Target, a (2Fe-2S)-binding protein from Campylobacterales: MARKFQHSYEVCTCKHVTLGEIIHVIKDRNASSIEEIGALSDAGTCCKSCVNAKLDKGEKKMELYLEEIVNKFVKK

Starting minibinder: QNLLLKEKLKMIEKKKDRIKFAELVISEMKRKGYSEETIREAEEIVEELRREAENPKDEEAFRRKHNEVMKLYGDYVN

Folding the sequences together gives this model.
């Protein structure tokens, strides 16, 4: 079950990029892909563990991944 | 050496965008009626970030400080 997340939730722990900042670059900077989000925010540019569950090599799995954020907030 | 300068300018640009986002968050806090004390704390953090925006060093400290504004906001994504 999806839970609500605060804007302060650190989606990218390697670069300390929050959910709020990722939404900002999607909505305000017109990022529409994980690559563009990375170029604008640095999210997902280090270890890729925050991209999706299959790529997540962390000891503790993330509760929210970049693919889910893109699917929810990117129109088209 | 020009490639290194371009990378440093790109980092400064990203820091400035983060500051603009924090300013938008503060505007939202004001609209939602957050206390003046909480808004002042957030504004002080942004002022510190502005003083560091032209410094290409210490990126982790800058990001941690920026994230404190997000913690003061504390609101949930819909």
């Amino acid at each position: 079950m999806a839970r609500k997340f605060q804007h302060s939730y650190e989606v990218c722990t390697c670069k300390h990029v929050t959910l709020g900042e990722i939404i900002h670059v999607i909505k305000d900077r017109n990022a529409s892909s994980i690559e563009e989000i990375g170029a604008l925010s640095d999210a997902g540019t280090c270890c890729k563990s925050c991209v999706n569950a299959k790529l997540d090599k962390g000891e503790k799995k993330m509760e929210l991944y970049l693919e889910e954020i893109v699917n929810k907030f990117v129109k088209k | 050496q020009n490639l290194l300068l371009k990378e440093k300018l790109k980092m400064i640009e990203k820091k400035k965008d983060r500051i603009k986002f924090a300013e938008l968050v503060i505007s939202e806090m004001k609209r939602k009626g957050y206390s003046e004390e909480t808004i002042r704390e957030a504004e002080e953090i942004v002022e510190e970030l502005r003083r560091e925006a032209e410094n290409p060093k210490d990126e982790e400290a800058f990001r941690r400080k920026h994230n404190e504004v997000m913690k003061l906001y504390g609101d949930y994504v819909n």

All structures and outcomes here were computed rather than measured, so real binding may differ.

The first design was Lys14→Arg + Lys20→Glu + Met70→Val + Asn78→Gln. On the target, binder Lys14 had bonded to the Ala39 backbone and Asp42. Met70 had rested on target His7 and Ser8, the Asn78 backbone had bonded to target Lys72, and Lys20 had no lasting partner. Introducing these mutations raised the predicted affinity, and this became the working design. Arg14 lay along target Leu40 to Asp42, while Val70 and Gln78 kept the old contacts. Glu20 formed a salt bridge with target Arg29, a plausible contributor, though it was not tested alone.

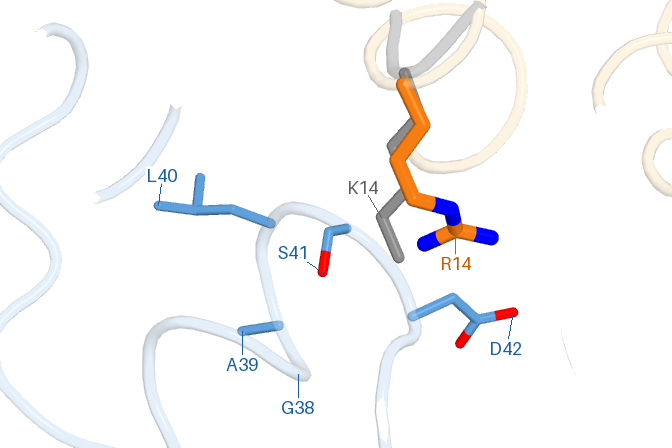
Lys14→Arg beside target Gly38 to Asp42, with the old side chain gray, the new one orange and target residues blue. Each close-up shows one of several predicted models, with close polar atoms joined by dashes; the text counts only contacts that most of the models share.

Arg14→Lys + Glu20→Asp + Leu24→Arg + Tyr76→Trp revisited two of those positions. It also replaced Leu24, which had grazed target His24 and Asp28, and Tyr76, which had covered target Lys4 to Gln6. The set was predicted to be about neutral for binding and was not kept. Lys14 recovered its original bonds, and Asp20 and Trp76 kept their predecessors' partners. Arg24 paired with target Asp28 but also approached target Arg29, so attraction and repulsion may have cancelled.

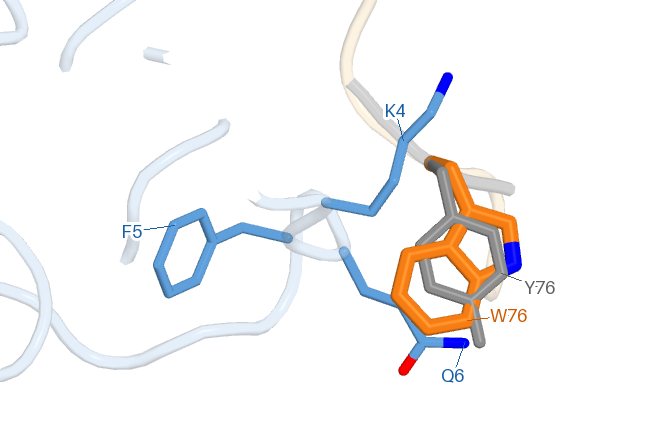
Tyr76→Trp beside target Lys4, Phe5 and Gln6.

Next came Asp17→Ile + Phe21→Lys + Glu37→Ser + Lys71→Leu. Asp17 had bonded to target His24 and Arg29, and Phe21 had lain across target Gly20, Glu21 and His24. Lys71 had touched target Ser8, and Glu37 had no steady contact. Carrying these mutations, the binder was greatly impaired in predicted binding. It could not be placed reliably on the target, leaving no new contacts to interpret, but trading a flat ring for a flexible, charged chain at position 21 was a possible cause.

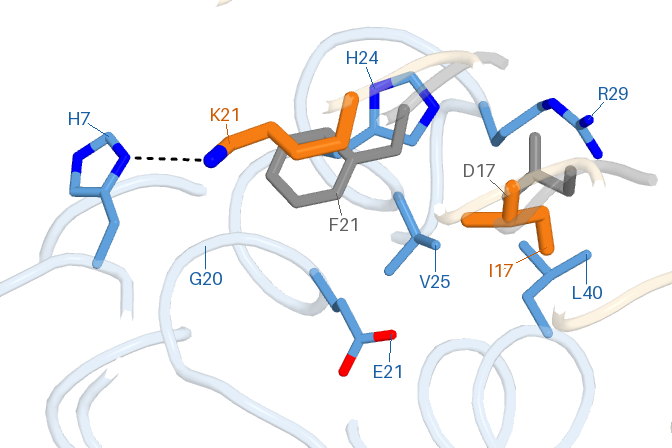
Asp17→Ile + Phe21→Lys with target Gly20, Glu21, His24, Arg29 and Leu40.

Phe21→Gln + Leu24→Tyr + Glu59→Lys + His66→Asp replaced the same ring and the peripheral Leu24, along with Glu59, near the like-charged target Asp42, and His66, which had skimmed target Glu21. This design's affinity was estimated to be far below that of the working design. Again no dependable arrangement emerged. Both this and the preceding design lacked a ring at position 21, suggesting that the target helix favored one there.

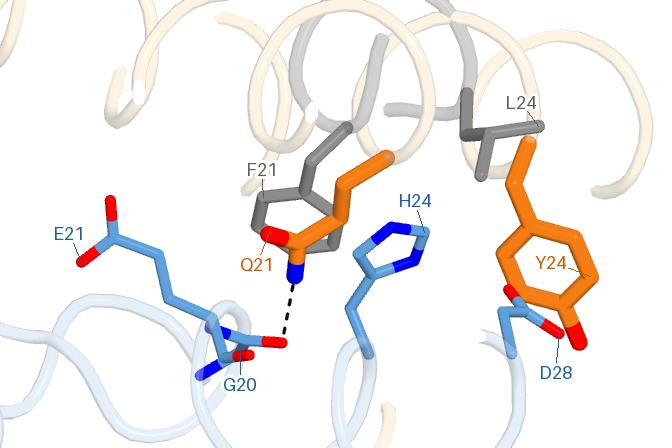
Phe21→Gln + Leu24→Tyr with target Gly20, Glu21, His24 and Asp28.

Asp17→Ile + Phe21→Tyr + Asp75→Glu followed. Besides making its bonds, Asp17 had sat near the like-charged target Glu21, which Phe21 also touched. Asp75 had only brushed target Gln6 and His7. The computed verdict was improved binding, and this became the working design. Ile17 settled against target Arg29 and Leu40, plausibly exchanging charge repulsion for nonpolar contact. Tyr21 preserved the ring's packing and hydrogen-bonded to target His7, with which Glu75 paired backbone to backbone. Ile17 was thus unlikely to have caused the earlier collapse by itself.

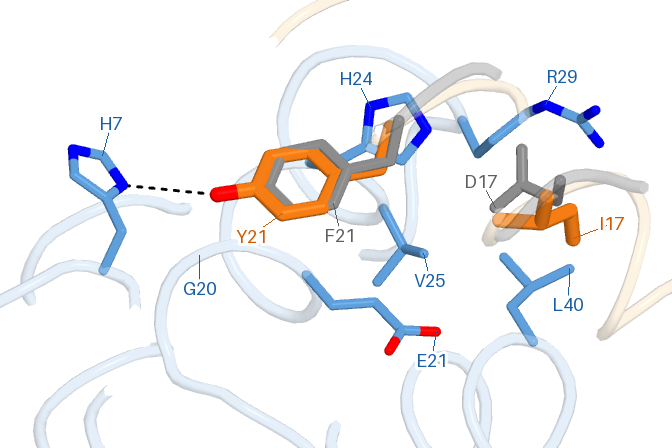
Phe21→Tyr + Asp17→Ile with target His7, Glu21, His24, Arg29 and Leu40.

In Arg18→Glu + His66→Tyr + Tyr73→His + Glu75→Leu, the outgoing Arg18 had formed a salt bridge with target Glu21 and bonded to the target's Ser41 backbone. Tyr73 and Glu75 had contacted target His7, and His66 was marginal. The mutations shifted modelled binding sharply for the worse. Glu18 put an acid beside target Glu21, probably turning attraction into repulsion. His73 lost its hold, while Leu75 retained the backbone bond and Tyr66 stayed marginal.

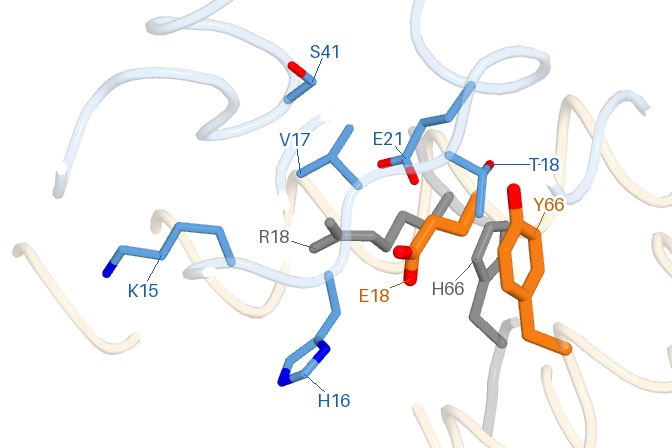
Arg18→Glu + His66→Tyr with target Lys15 to Thr18, Glu21 and Ser41.

Arg18→Tyr + Lys71→Arg + Glu75→Lys + Val77→Arg changed Arg18 and Glu75 again, plus Lys71, by now hardly touching target Ser8. Val77 had paired with the target's Phe5 backbone and nestled among its His7, Leu19, Ile23 and Phe73. Introducing the set greatly lowered predicted affinity. Tyr18 touched target Glu21 and Ser41 without a salt bridge, Arg71 and Lys75 had no stable partners, and Arg77 merely grazed target Gln6. A charge at the largely nonpolar valine site probably dislodged the binder's tail.

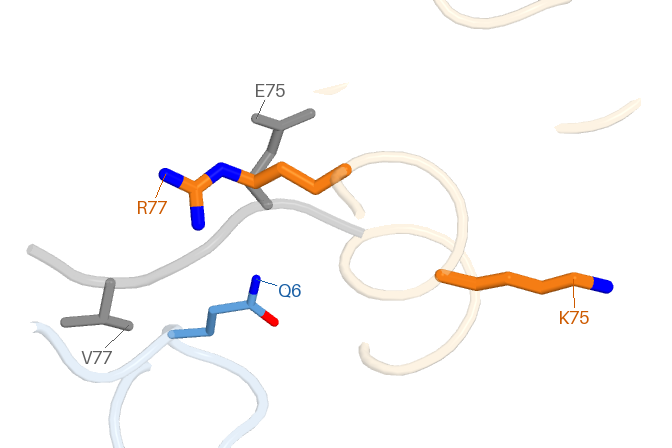
Val77→Arg + Glu75→Lys near target Gln6, with the old binder laid onto the new pose.

The next design was Tyr21→His + Glu47→Arg + Glu60→Asp + Arg63→Lys. Tyr21 had bonded to target His7, and the two glutamates had made little or no contact. Arg63 had paired with target Asp42 and bonded to the backbone of target Lys15, close to that residue's positive charge. The combination was predicted to benefit binding and became the working design. His21 kept the ring's packing and bonded to the target's Gly20 backbone. Lys63 lay on target His16 and Val17, bonding to the former's backbone and pairing with target Glu21. Keeping a salt bridge while escaping a like charge may have helped. Arg47 and Asp60 had no steady contacts.

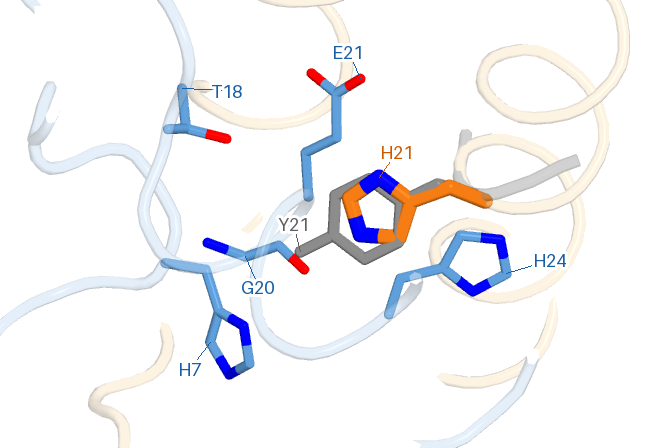
Tyr21→His with target His7, Thr18, Gly20, Glu21 and His24.

Ile17→Tyr + Glu20→Asn + Val70→Met + Val77→Phe replaced two partners of target Arg29 and both valines touching target His7. With them, the binder was severely impaired in predicted binding. Tyr17 bonded to target His24 and Asp28, but the salt bridges from binder positions 13 and 20 to target Arg29 disappeared. Met70 and Phe77 both lost target His7, although Phe77 still reached the nonpolar patch. The new hydrogen bonds apparently did not make up for these losses.

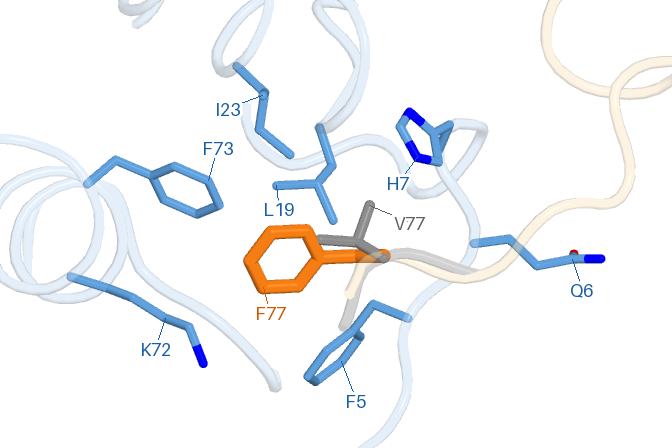
Val77→Phe with target Phe5, His7, Leu19, Ile23, Lys72 and Phe73.

Glu13→Met + His21→Tyr + Glu52→Ser + Lys63→Arg reversed two recent mutations, whose residues had bonded to the target backbone at Gly20 and His16. Glu13 had paired with target Arg29, and Glu52 had no regular partner. Affinity was estimated to be lower than the working design's. Met13 touched target Leu40 and Tyr21 regained target His7, but Arg63 scarcely reached the target. Losing the salt bridges at positions 13 and 63 was a likely cost.

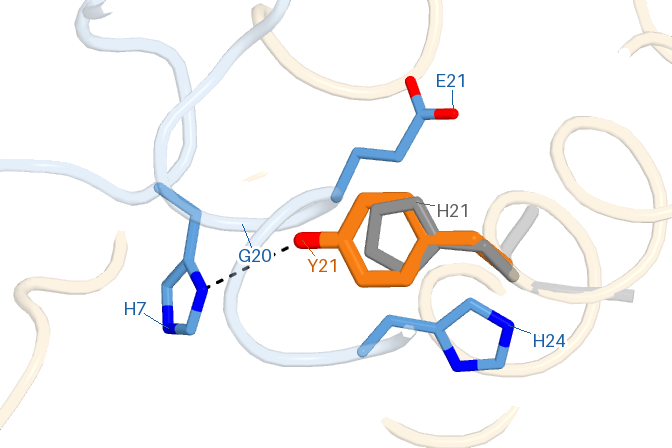
His21→Tyr with target His7, Gly20, Glu21 and His24.

Arg18→Tyr + Lys63→Trp + Glu75→Asp + Val77→Ala changed both basic partners of target Glu21 and two tail residues paired with the target backbone. The modelled verdict was reduced binding. Tyr18 kept the bond to target Ser41, and Trp63 made only glancing contact, with neither offering a charge. The tail's backbone bonds survived, but Ala77 packed only against target Leu19. Lost charge pairing and an underfilled patch could both have mattered.

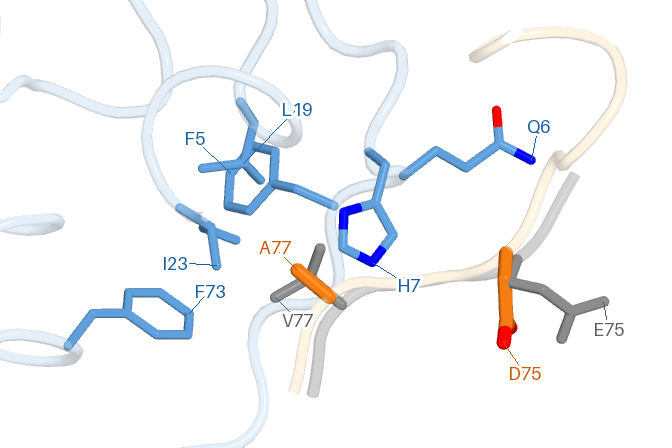
Val77→Ala + Glu75→Asp with target Phe5, His7, Leu19, Ile23 and Phe73.

His21→Tyr + Lys63→Arg + Val70→Met + Gln78→Asn restored earlier residues at positions that had contacted target Gly20, His16, His7 and Lys72, respectively. Placed in the working design, they caused a large unfavorable shift in computed binding. Tyr21 bonded to target His7, and Arg63 returned beside target Lys15 and Asp42. Met70 exchanged target His7 for Thr18, and Asn78 lost its backbone bond. Since all four had appeared in former working designs, these modest changes did not fully explain the size of the drop.

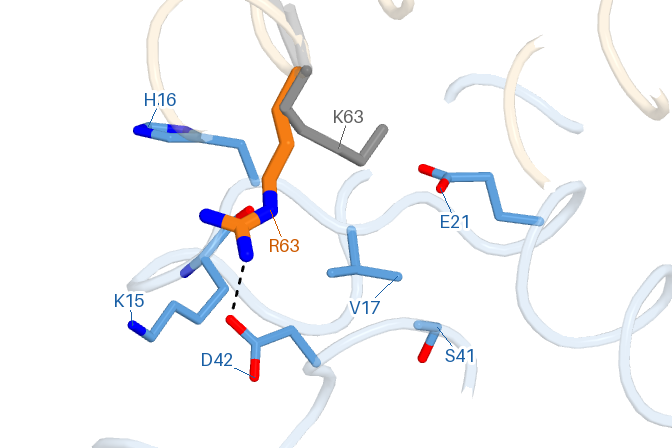
Lys63→Arg with target Lys15, His16, Val17, Glu21 and Asp42.

Ile17→Lys + Glu20→Val + Lys63→Val + Gly74→His altered two contacts with target Arg29, the lysine paired with target Glu21, and a glycine bonded to target Gln6. Introducing them lowered the expected affinity. Lys17 and Val20 found no lasting partners, Val63 reached only target His16, and His74 kept the backbone bond. Lysine probably suited the area near target Arg29 poorly, and neither valine could replace a salt bridge.

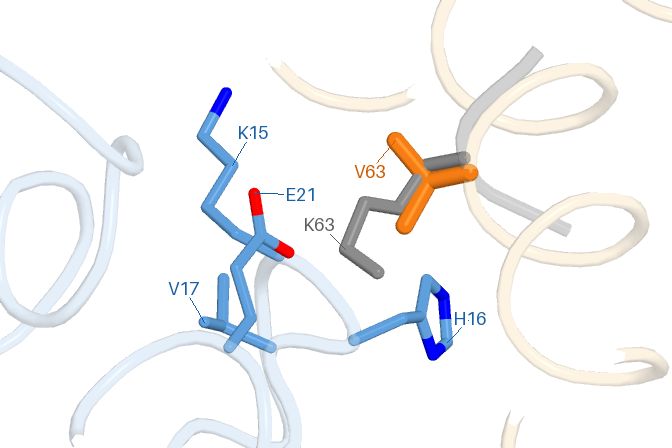
Lys63→Val with target Lys15, His16, Val17 and Glu21.

Glu13→Gln + Glu20→Pro + Val70→Ala + Glu75→Gly replaced both acids paired with target Arg29 and two contacts with target His7. The set was predicted to be highly detrimental to binding. The binder's placement was too uncertain to read contacts from. Beyond the lost charges, proline may have distorted the first helix, since it cannot donate a backbone hydrogen bond, and glycine may have loosened the tail.

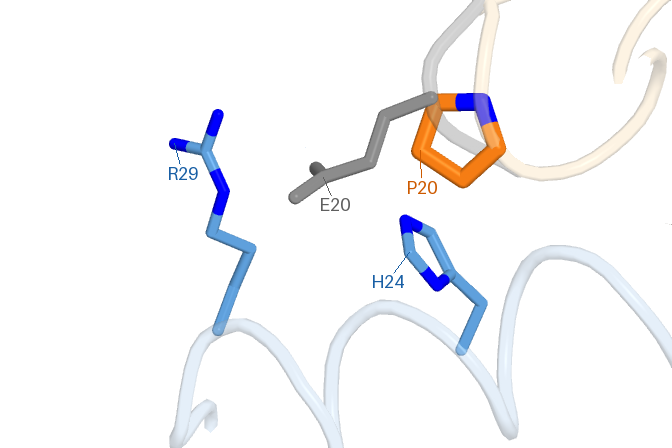
Glu20→Pro near target His24 and Arg29, with the variant laid onto the earlier design's pose.

In Glu20→Lys + Val70→Ser + Glu75→Lys + Val77→Ile, the first outgoing residue had paired with target Arg29, and the others had all contacted target His7. The resulting binder was impaired in modelled binding. Lys20 switched to target Asp28, and Ser70 touched only target Ser8. Lys75 and Ile77 preserved the tail's contacts, so the cost more likely lay at positions 20 and 70, or in the altered hydrogen bonds of binder Arg18 and Lys63.

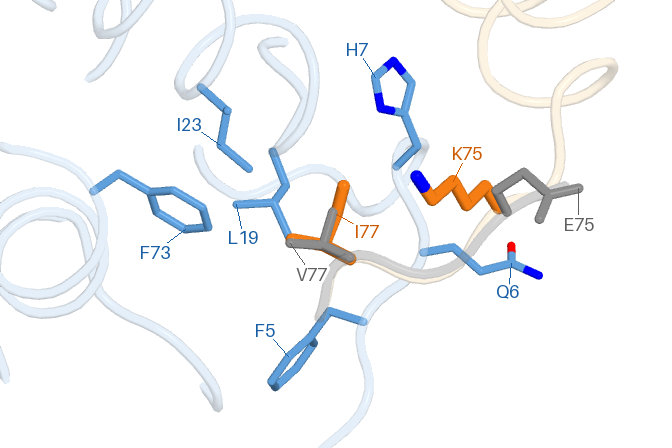
Val77→Ile + Glu75→Lys with target Phe5, His7, Leu19, Ile23 and Phe73.

Glu20→Met + Glu59→Asn + Val70→Gln + Tyr73→Thr changed the acids near target Arg29 and Asp42 and two side chains resting on target His7. Its estimated affinity fell below that of the working design. Asn59 removed a like-charge pairing, and Gln70 added a bond to target Thr18. However, Met20 could form no salt bridge and Thr73 lost contact, which seemingly outweighed those gains.

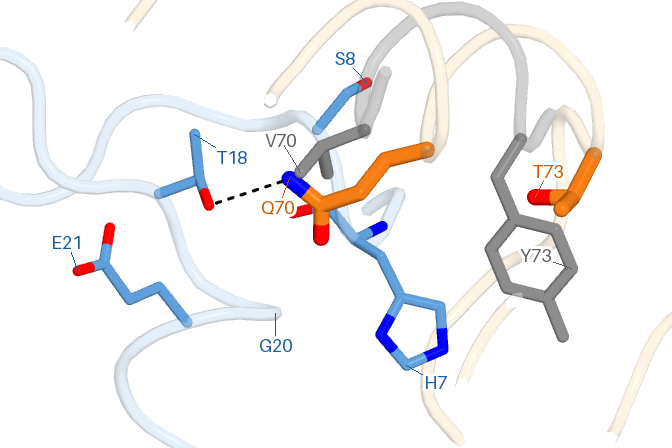
Val70→Gln + Tyr73→Thr with target His7, Ser8 and Thr18.

Ile17→Leu + Glu20→Lys + His21→Phe + Lys63→Arg replaced residues that had bonded to target His24, Arg29, Gly20 and His16, respectively. The predicted verdict was reduced binding. Leu17 packed broadly, and Phe21 kept the ring's contacts without its hydrogen bond. Lys20 again turned to target Asp28, and Arg63 paired with target Asp42 near the positive target Lys15. These alternative salt bridges may have been worth less than those they replaced.

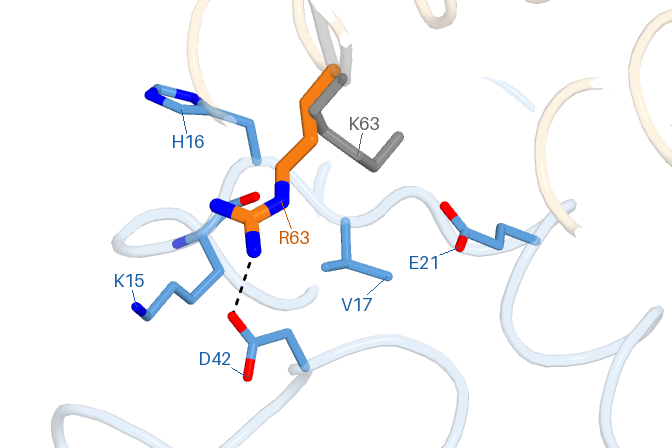
Lys63→Arg beside target Lys15 to Val17, Glu21 and Asp42.

Leu24→Ser + Lys63→Thr + Lys71→His + Tyr76→Trp changed two peripheral residues, the lysine spanning target His16, Val17 and Glu21, and the ring over target Lys4 to Gln6. Together they shifted computed binding unfavorably. Ser24 and His71 stayed peripheral, and Trp76 kept the ring's contacts. Thr63, short and uncharged, hardly reached the target and was the likeliest cause, although binder Arg18 also lost its bond to target Ser41.

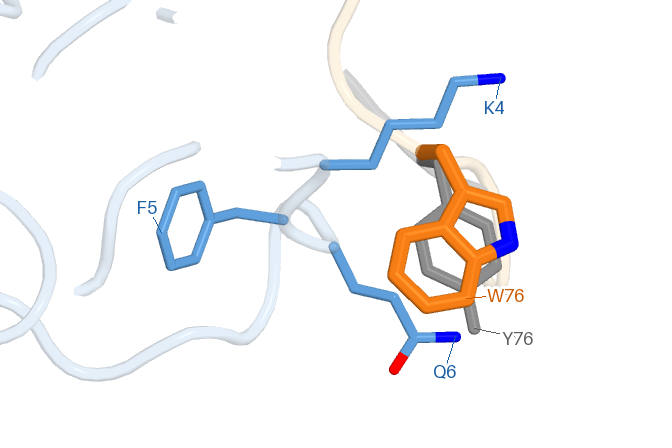
Tyr76→Trp against target Lys4, Phe5 and Gln6.

The best design overall came from the eighth set of mutations and was predicted to bind far better than the start. It had accumulated Lys14→Arg + Asp17→Ile + Lys20→Glu + Phe21→His + Glu47→Arg + Glu60→Asp + Arg63→Lys + Met70→Val + Asp75→Glu + Asn78→Gln.

Its sequence: QNLLLKEKLKMIERKKIRIEHAELVISEMKRKGYSEETIREAEEIVRELRREAENPKDEDAFKRKHNEVVKLYGEYVQ

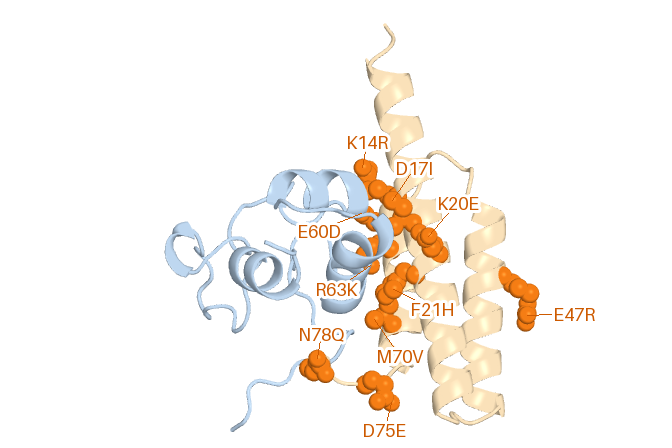
The whole final complex, with the target pale blue, the binder pale orange and side chains that differ from the start as orange spheres.

Because mutations always came in groups, preferences at single positions remained inferences. In the binder's first helix, the predictions favored acids at 13 and 20 for target Arg29, Arg14 and the nonpolar Ile17 against target Leu40, and Arg18 for target Glu21. They also favored a ring at 21 across target Gly20, Glu21 and His24, preferably one able to hydrogen-bond. In the third helix, they favored Lys63, reaching both the target's His16 backbone and Glu21, and a compact valine at 70 on target His7 and Ser8. In the tail, they favored aromatic residues at 73 and 76, backbone pairing through 75 and 77, and valine at 77 against target Leu19, Ile23 and Phe73. They disfavored designs that lost the ring at 21, removed or reversed the charges at 18 and 20, replaced Lys63, put proline in the first helix, or made position 77 charged, bulky or very small.